The target is a minor tail protein from Caudoviricetes, the tailed bacteriophages, and the sequence here may be a single domain of it. The binder is an antibody Fv, directed at a site made of a short helix, a strand residue and nearby loops.

Target sequence: MQTHAKHPADVRDLTFGFTKFLGRTGDSIASASFTADPGLTLGSNTHTLGVATVRVSGGAVDTDYRVTCSVTTSSGQIVNRSVIVQVRDL

Starting design: VH: QVQLQQWGAGLLKPSETLSLTCAVYGGSFSDQVYSWIRQPPGKGLEWIGEIDDGGDPYYNPSLKSRVTMSVDTSKNQFSLKVSSVTAADTAVYFCARPDYLKPNSEVWGKGTTVTVSS VL: QSVLTQPPSASGTPGQRVSISCSGSSSNIGGYHVWWYQQLPGTAPKLLIFLNNRRPSGVPDRFSGSKSGTSASLAISGLRSEDEADYYCAARDSSIDGWVFGTGTKVTVL

Backbone model:
Amino acid sequence: MQTHAKHPADVRDLTFGFTKFLGRTGDSIASASFTADPGLTLGSNTHTLGVATVRVSGGAVDTDYRVTCSVTTSSGQIVNRSVIVQVRDL
Amino acid sequence: QVQLQQWGAGLLKPSETLSLTCAVYGGSFSDQVYSWIRQPPGKGLEWIGEIDDGGDPYYNPSLKSRVTMSVDTSKNQFSLKVSSVTAADTAVYFCARPDYLKPNSEVWGKGTTVTVSS
Amino acid sequence: QSVLTQPPSASGTPGQRVSISCSGSSSNIGGYHVWWYQQLPGTAPKLLIFLNNRRPSGVPDRFSGSKSGTSASLAISGLRSEDEADYYCAARDSSIDGWVFGTGTKVTVL
Repeated sequence: MQTHAKHPADVRDLTFGFTKFLGRTGDSIASASFTADPGLTLGSNTHTLGVATVRVSGGAVDTDYRVTCSVTTSSGQIVNRSVIVQVRDL
Repeated sequence: QVQLQQWGAGLLKPSETLSLTCAVYGGSFSDQVYSWIRQPPGKGLEWIGEIDDGGDPYYNPSLKSRVTMSVDTSKNQFSLKVSSVTAADTAVYFCARPDYLKPNSEVWGKGTTVTVSS
Repeated sequence: QSVLTQPPSASGTPGQRVSISCSGSSSNIGGYHVWWYQQLPGTAPKLLIFLNNRRPSGVPDRFSGSKSGTSASLAISGLRSEDEADYYCAARDSSIDGWVFGTGTKVTVL
């Protein structure tokens, strides 16, 4: 599971890549949704055919937050991927 | 710009092993899938199989018993072997790097004509 | 083995619309997506349509694709002499865990 550090004042984009998996199955991202542990704010999101992106902000110093991307593919598969956002006073 | 160059022996006798190599220029070899496709004279395209940069192959079941694919990451190359050839293996053989999600980055070799004599 | 069935030929005069069918099964077109390739004489195939109905940049919008059930169709509107080529559909097939091509269609411009 990947980890990313941010300052509590940072507003950053997180990306989730599915390109090789989707390429071998001839599939694409049809929709993407995101959840996060309470305390971290999720902003706007978007996706390409193989990559999903969400904006994150906030969080309490010295706290870790899980962010989960849930993708529904154009063939109807559901794929989940999570990262940890570590909020630290840099 | 990514280019594929392919080579190998073009004239074989029955029972010999066909061996072709394809080299990737002008782009990354890693995080990619590579394919071999053949076309008998005057006929359609047949997918032979694919192999990723980690050497994980998928083969057409009709050919699987005779086909081996491999990669050489130090040379940015991938290869095809077809054992025990017959006249039915006479075809133009293409290597390709398909790109199902970035279609303008899909690239094909120019083809190698392979003839299996009698 | 597994194959996608296309008519062997199609023809039209300049400016006409030509359609090419591609017939498959639940293990390929029915469960996955369709690609179309154009092959000019003496050349390697070139990707024309991906994910059923999308065009790579540089492919004219007179080429369009569609899929319904286990079948797909490529349409060429405003037919031009440079469209004279062989056309192949392709799809992933779960029964072989790989890809299959269509039988091919030769398009002739009269």

The target's helix includes Thr19, Lys20 and Leu22 to Thr25. Around it lie Gly17, Phe18, Gly26 to Ser28, Thr48 to Gly50, Ser74 and Ser75. Binder residues are marked HC (heavy chain) or LC (light chain) and numbered sequentially along each chain; unmarked residues belong to the target. All structures and outcomes are predictions, with no measured affinities behind them. Each variant is built on and compared with the template, the best design up to that point.

## Variant 1: LC position 31

LC p.Gly31Leu, in CDR-L1, leaves predicted affinity about the same. Leucine only grazes Ser75, as glycine does, so the added bulk appears to find little to hold. The starting design remains the template.

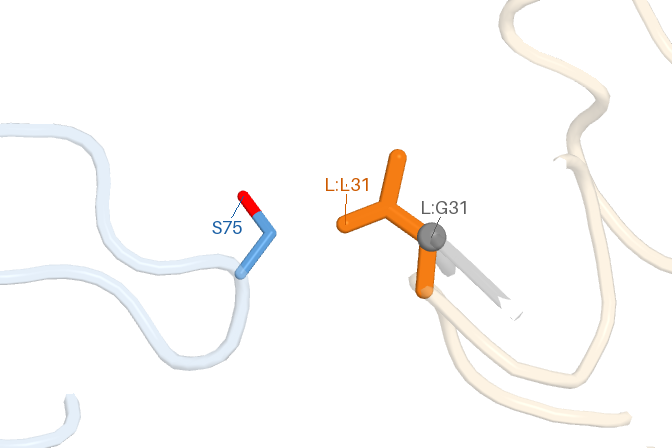
LC p.Gly31Leu beside Ser75, with the old residue in gray, the new in orange and the target in blue. In every panel, a dashed line is a polar contact in that particular model; only those that persist from model to model count as bonds in the text.

## Variant 2: LC position 32

The calculation is indifferent to LC p.Tyr32His. Tyrosine brushes Thr25, while histidine forms a hydrogen bond with its backbone. That bond may do no more than repay the cost of removing water from the polar groups. Tyrosine stays.

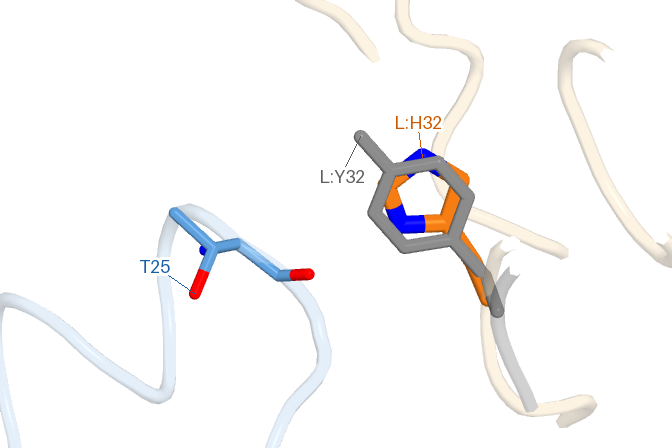
LC p.Tyr32His next to target Thr25.

## Variant 3: LC position 33

LC p.His33Trp gives a predicted loss and is dropped. This CDR-L1 histidine rests against Ser74 and hydrogen bonds to it. The larger indole may not fit that arrangement, but the variant cannot be placed reliably, so its contacts are unknown.

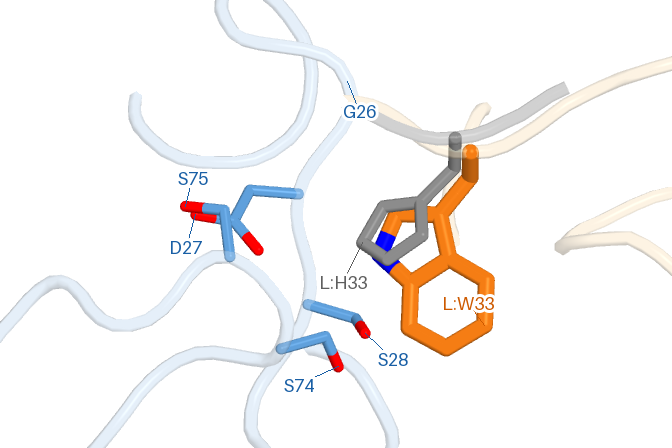
LC p.His33Trp with target Gly26 to Ser28, Ser74 and Ser75.

## Variant 4: HC position 54

With HC p.Gly54Asp, in CDR-H2, predicted affinity is higher. Glycine has no lasting contact with the target, whereas aspartate forms a salt bridge with Lys20, already a partner of HC Asp52 and HC Asp53 in the starting design. A further carboxylate beside this positive charge plausibly explains the gain. LC Tyr32 also settles against Thr25. This variant becomes the template.

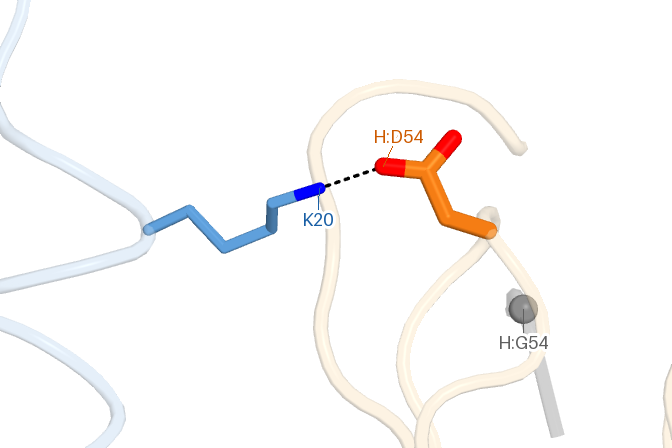
HC p.Gly54Asp beside target Lys20.

## Variant 5: HC position 51

HC p.Ile51Leu is strongly disfavored by the calculation. Isoleucine makes only marginal contact with Arg24, and the variant yields no dependable model of the complex, so contacts do not explain the size of the loss. The β-branched side chain may support CDR-H2, positioning HC Glu50 and HC Asp52 on either side. Isoleucine is retained.

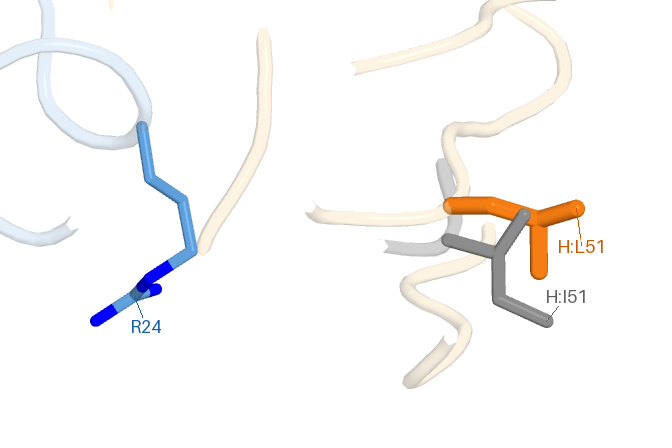
HC p.Ile51Leu near target Arg24.

## Variant 6: HC position 33

HC p.Val33Gln, in CDR-H1, lowers predicted affinity. Valine lies against both Lys20 and Arg24; glutamine still meets Arg24 and hydrogen bonds to the Lys20 backbone. Despite some new packing elsewhere, Arg24 loses its salt bridge with HC Asp52 and its bond to the HC Asp56 backbone, and comes close to the like charge of LC Arg92. The longer polar side chain seems to disturb the arginine's surroundings, and is not kept.

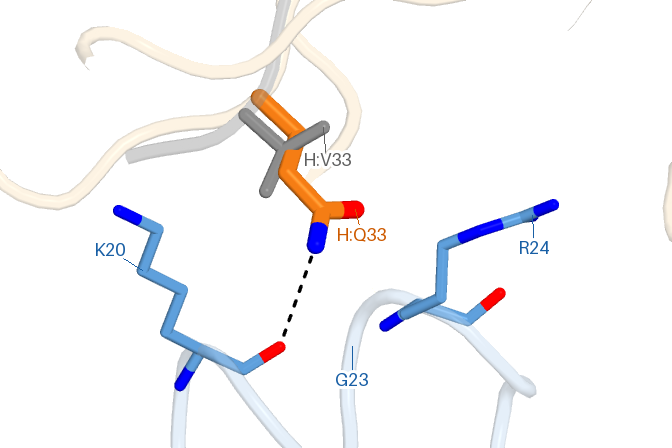
HC p.Val33Gln with target Lys20, Gly23 and Arg24.

## Variant 7: HC position 50

HC p.Glu50His, in CDR-H2, brings a predicted loss. Glutamate packs against Arg24 and forms a salt bridge with it, while histidine scarcely reaches it. HC Val33 also loses its packing on Lys20 and Arg24, and HC Asp52 its salt bridge with Lys20. Removing the negative charge is a likely cause. The template is unchanged.

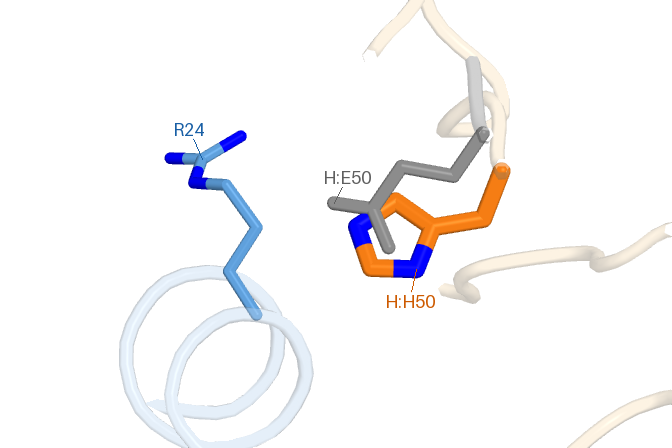
HC p.Glu50His beside target Arg24.

## Variant 8: HC position 50

For HC p.Glu50Trp, predicted affinity is lower too. No trustworthy placement emerges, but tryptophan cannot supply the salt bridge to Arg24. Both replacements exchange an acid for a ring, so charge and shape may each matter. Glutamate stays.

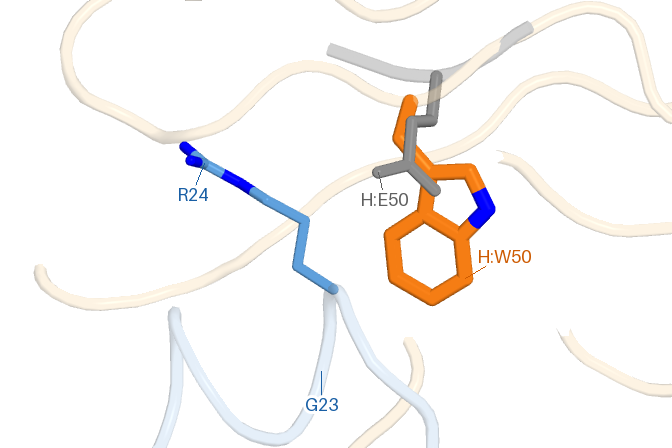
HC p.Glu50Trp with target Gly23 and Arg24.

## Variant 9: HC position 104

HC p.Asn104Ile, in CDR-H3, is favored by the calculation. Asparagine has no consistent target partner, whereas isoleucine packs against Leu49, a pairing that probably shields two nonpolar side chains from water. HC Tyr100 gains packing on Leu22 and a hydrogen bond to its backbone, and the HC Asp31 backbone bonds to Thr19, although HC Asp52 loses its salt bridge with Lys20. The substitution joins the template.

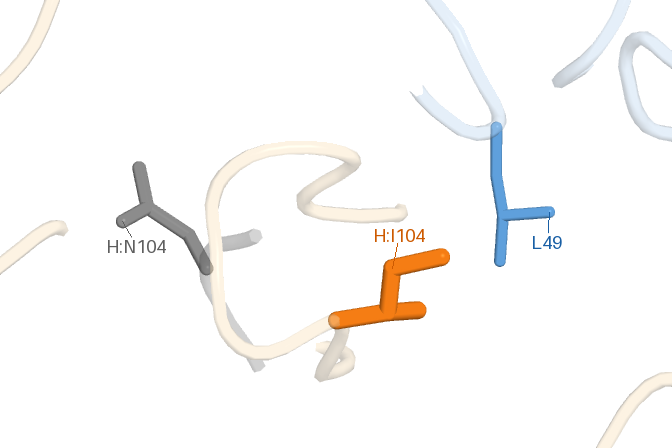
HC p.Asn104Ile near target Leu49, with the old binder laid onto the new pose.

## Variant 10: HC 32, LC 54 and LC 92

Together, HC p.Gln32Tyr, LC p.Arg54Leu and LC p.Arg92Lys produce a predicted loss. The first two positions, in CDR-H1 and CDR-L2, only skim the target before and after. In CDR-L3, lysine preserves arginine's packing on Arg24 and the bond to its backbone, but no longer packs on Thr25. Elsewhere, the HC Asp52 bridge to Lys20 returns, while HC Ile104 leaves Leu49 and contacts with Thr19 are lost. No single substitution can be blamed, and none is kept.

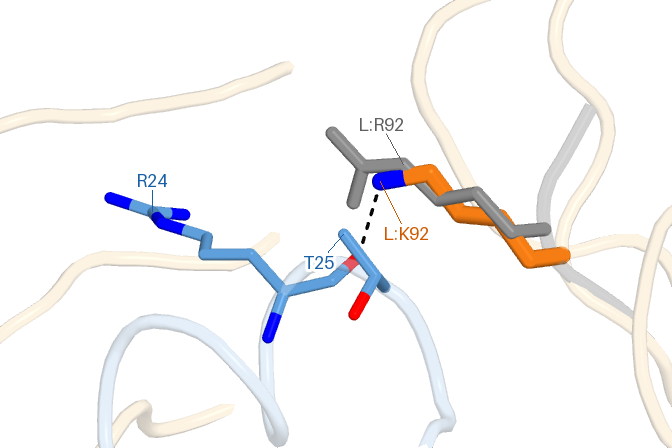
LC p.Arg92Lys with target Arg24 and Thr25.

## Variant 11: HC 51, HC 100 and LC 51

Combining HC p.Ile51Leu, HC p.Tyr100Val and LC p.Leu51Asn makes predicted affinity far lower. In the template, HC Tyr100 contacts Thr19, Leu22, Gly23, Asp27 and Leu49, and LC Leu51, in CDR-L2, lies against Asp27 and Ser28. The variant's pose is too uncertain to interpret. Since HC p.Ile51Leu alone gives a large predicted loss in variant 5, the cost of the other two remains open. All three are discarded.

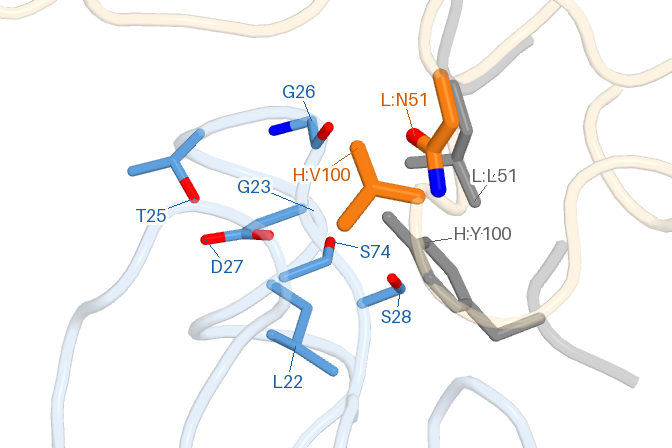
HC p.Tyr100Val and LC p.Leu51Asn, laid onto the earlier design's pose, with target Leu22, Gly23, Thr25 to Ser28 and Ser74.

## Variant 12: LC position 32

The calculation disfavors LC p.Tyr32Ala. Tyrosine packs against Thr25 in this template, and alanine makes no stable contact. Hydrogen bonds from HC Tyr100, LC Trp35 and LC Trp99 to the target backbone also disappear. Given that histidine is tolerated on the starting design, a ring of some size may be what matters. Tyrosine remains.

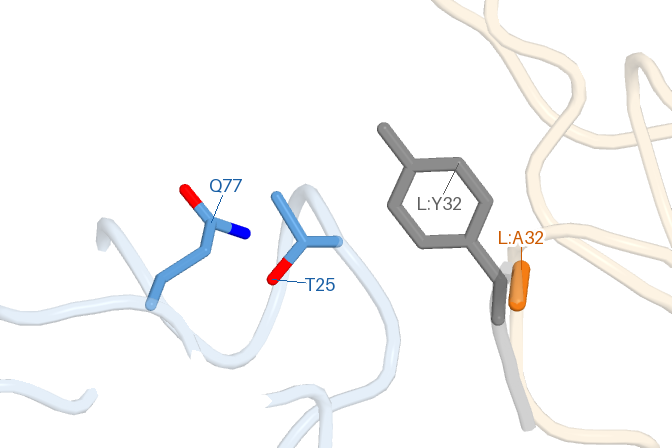
LC p.Tyr32Ala with target Thr25 and Gln77.

## Variant 13: HC position 101

HC p.Leu101Gly, in CDR-H3, is about neutral in the calculation. Although this leucine packs against Thr19 and Leu49 in the starting design, it has no persistent contact in the current template, and neither does glycine. There is apparently little to lose, and the template stands.

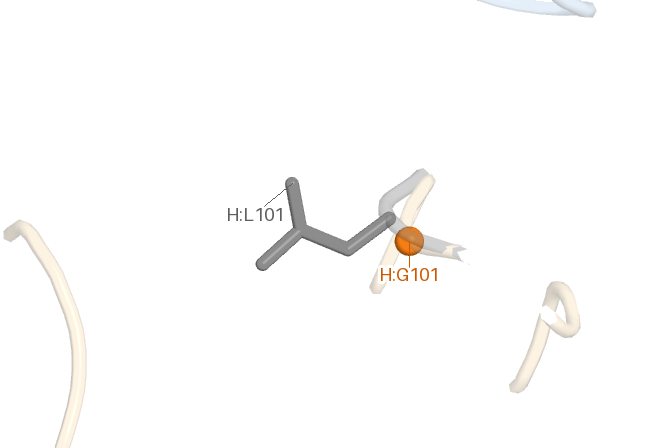
HC p.Leu101Gly, with no target residue close enough to draw.

## Variant 14: HC 101, HC 103 and LC 54

HC p.Leu101Gly, HC p.Pro103Thr and LC p.Arg54Gln together give a predicted gain. Both CDR-H3 positions, previously without steady contact, now reach Leu49: HC Gly101 through a backbone-to-backbone hydrogen bond, HC Thr103 only lightly. LC Gln54 loses the arginine's faint contact with Leu49. HC Asp31 gains packing on Thr19 and bonds to the Phe18 and Thr19 backbones, while LC His33 lets go of Asp27 and HC Tyr100 loses its bond to Leu22.

Adding glycine and removing proline may let the loop bend toward the target. Glycine alone is neutral, however, and the others are not tested singly, so credit goes to the combination. All three enter the template.

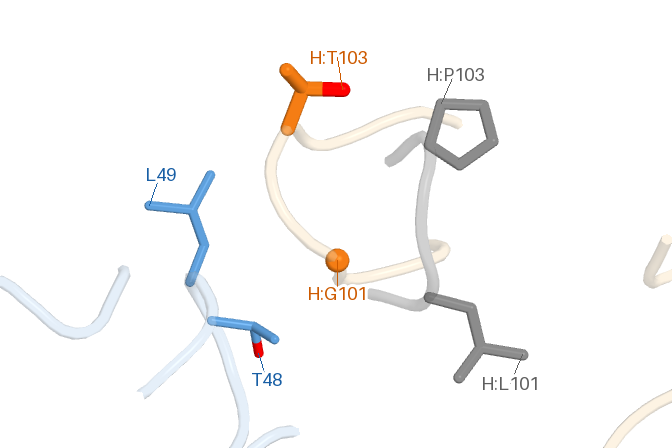
HC p.Leu101Gly and HC p.Pro103Thr with target Thr48 and Leu49.

## Variant 15: HC position 100

HC p.Tyr100Lys causes a large predicted loss. Tyrosine packs against Thr19, Leu22, Gly23, Ser28, Leu49 and Gly50 and bonds to the Asp27 backbone; lysine holds none of these. HC Asp31 also loses contacts with Phe18 and Thr19, and a new backbone bond between HC Gly101 and target Gly50 does not compensate. A flexible, charged side chain seems poorly suited to this largely uncharged patch. Tyrosine is kept.

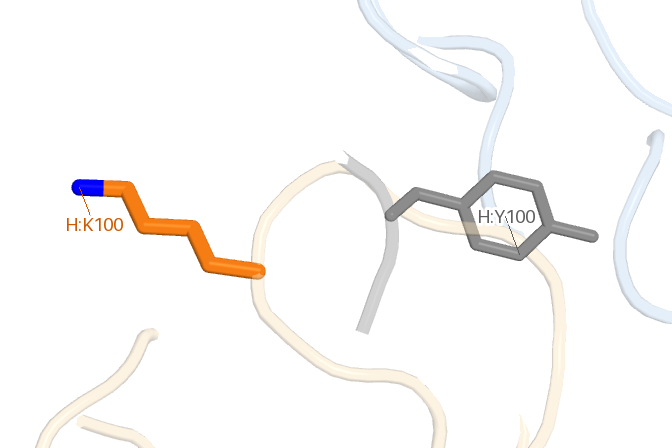
HC p.Tyr100Lys, with the old binder laid onto the new pose and no target residue close enough to draw.

## What the predictions favor

Variant 14 is the best design overall, with a confidently modelled interface and far higher predicted affinity than the start. It carries HC p.Gly54Asp, HC p.Leu101Gly, HC p.Pro103Thr, HC p.Asn104Ile and LC p.Arg54Gln.

Final design: VH: QVQLQQWGAGLLKPSETLSLTCAVYGGSFSDQVYSWIRQPPGKGLEWIGEIDDDGDPYYNPSLKSRVTMSVDTSKNQFSLKVSSVTAADTAVYFCARPDYGKTISEVWGKGTTVTVSS VL: QSVLTQPPSASGTPGQRVSISCSGSSSNIGGYHVWWYQQLPGTAPKLLIFLNNQRPSGVPDRFSGSKSGTSASLAISGLRSEDEADYYCAARDSSIDGWVFGTGTKVTVL

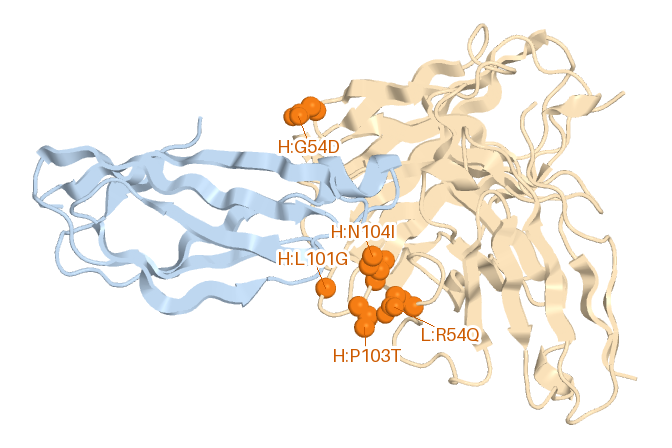
The final complex, with the target pale blue, the binder pale orange and side chains that differ from the start as orange spheres.

The predictions favor acidic side chains facing the helix's positive charges: HC Glu50 and HC Asp52 for Arg24, and HC Asp54 for Lys20, with compact HC Val33 against both. HC Tyr58, LC Arg92 and LC Trp99 further enclose Arg24, while HC Asp31 bonds to the backbone from Phe18 to Lys20.

Between the helix and the Leu49 loop, they favor aromatic HC Tyr100 and nonpolar HC Ile104, along with HC Gly101, HC Thr103 and LC Gln54 as a set. In CDR-L1, they favor a ring at LC position 32 beside Thr25, and LC His33 against Ser74.

They disfavor replacing HC Glu50 with a ring, HC Val33 with glutamine or HC Tyr100 with lysine, as well as shrinking LC Tyr32 to alanine or enlarging LC His33 to tryptophan. They also favor keeping HC Ile51, where even leucine is predicted to be costly despite the position's slight contact with the target.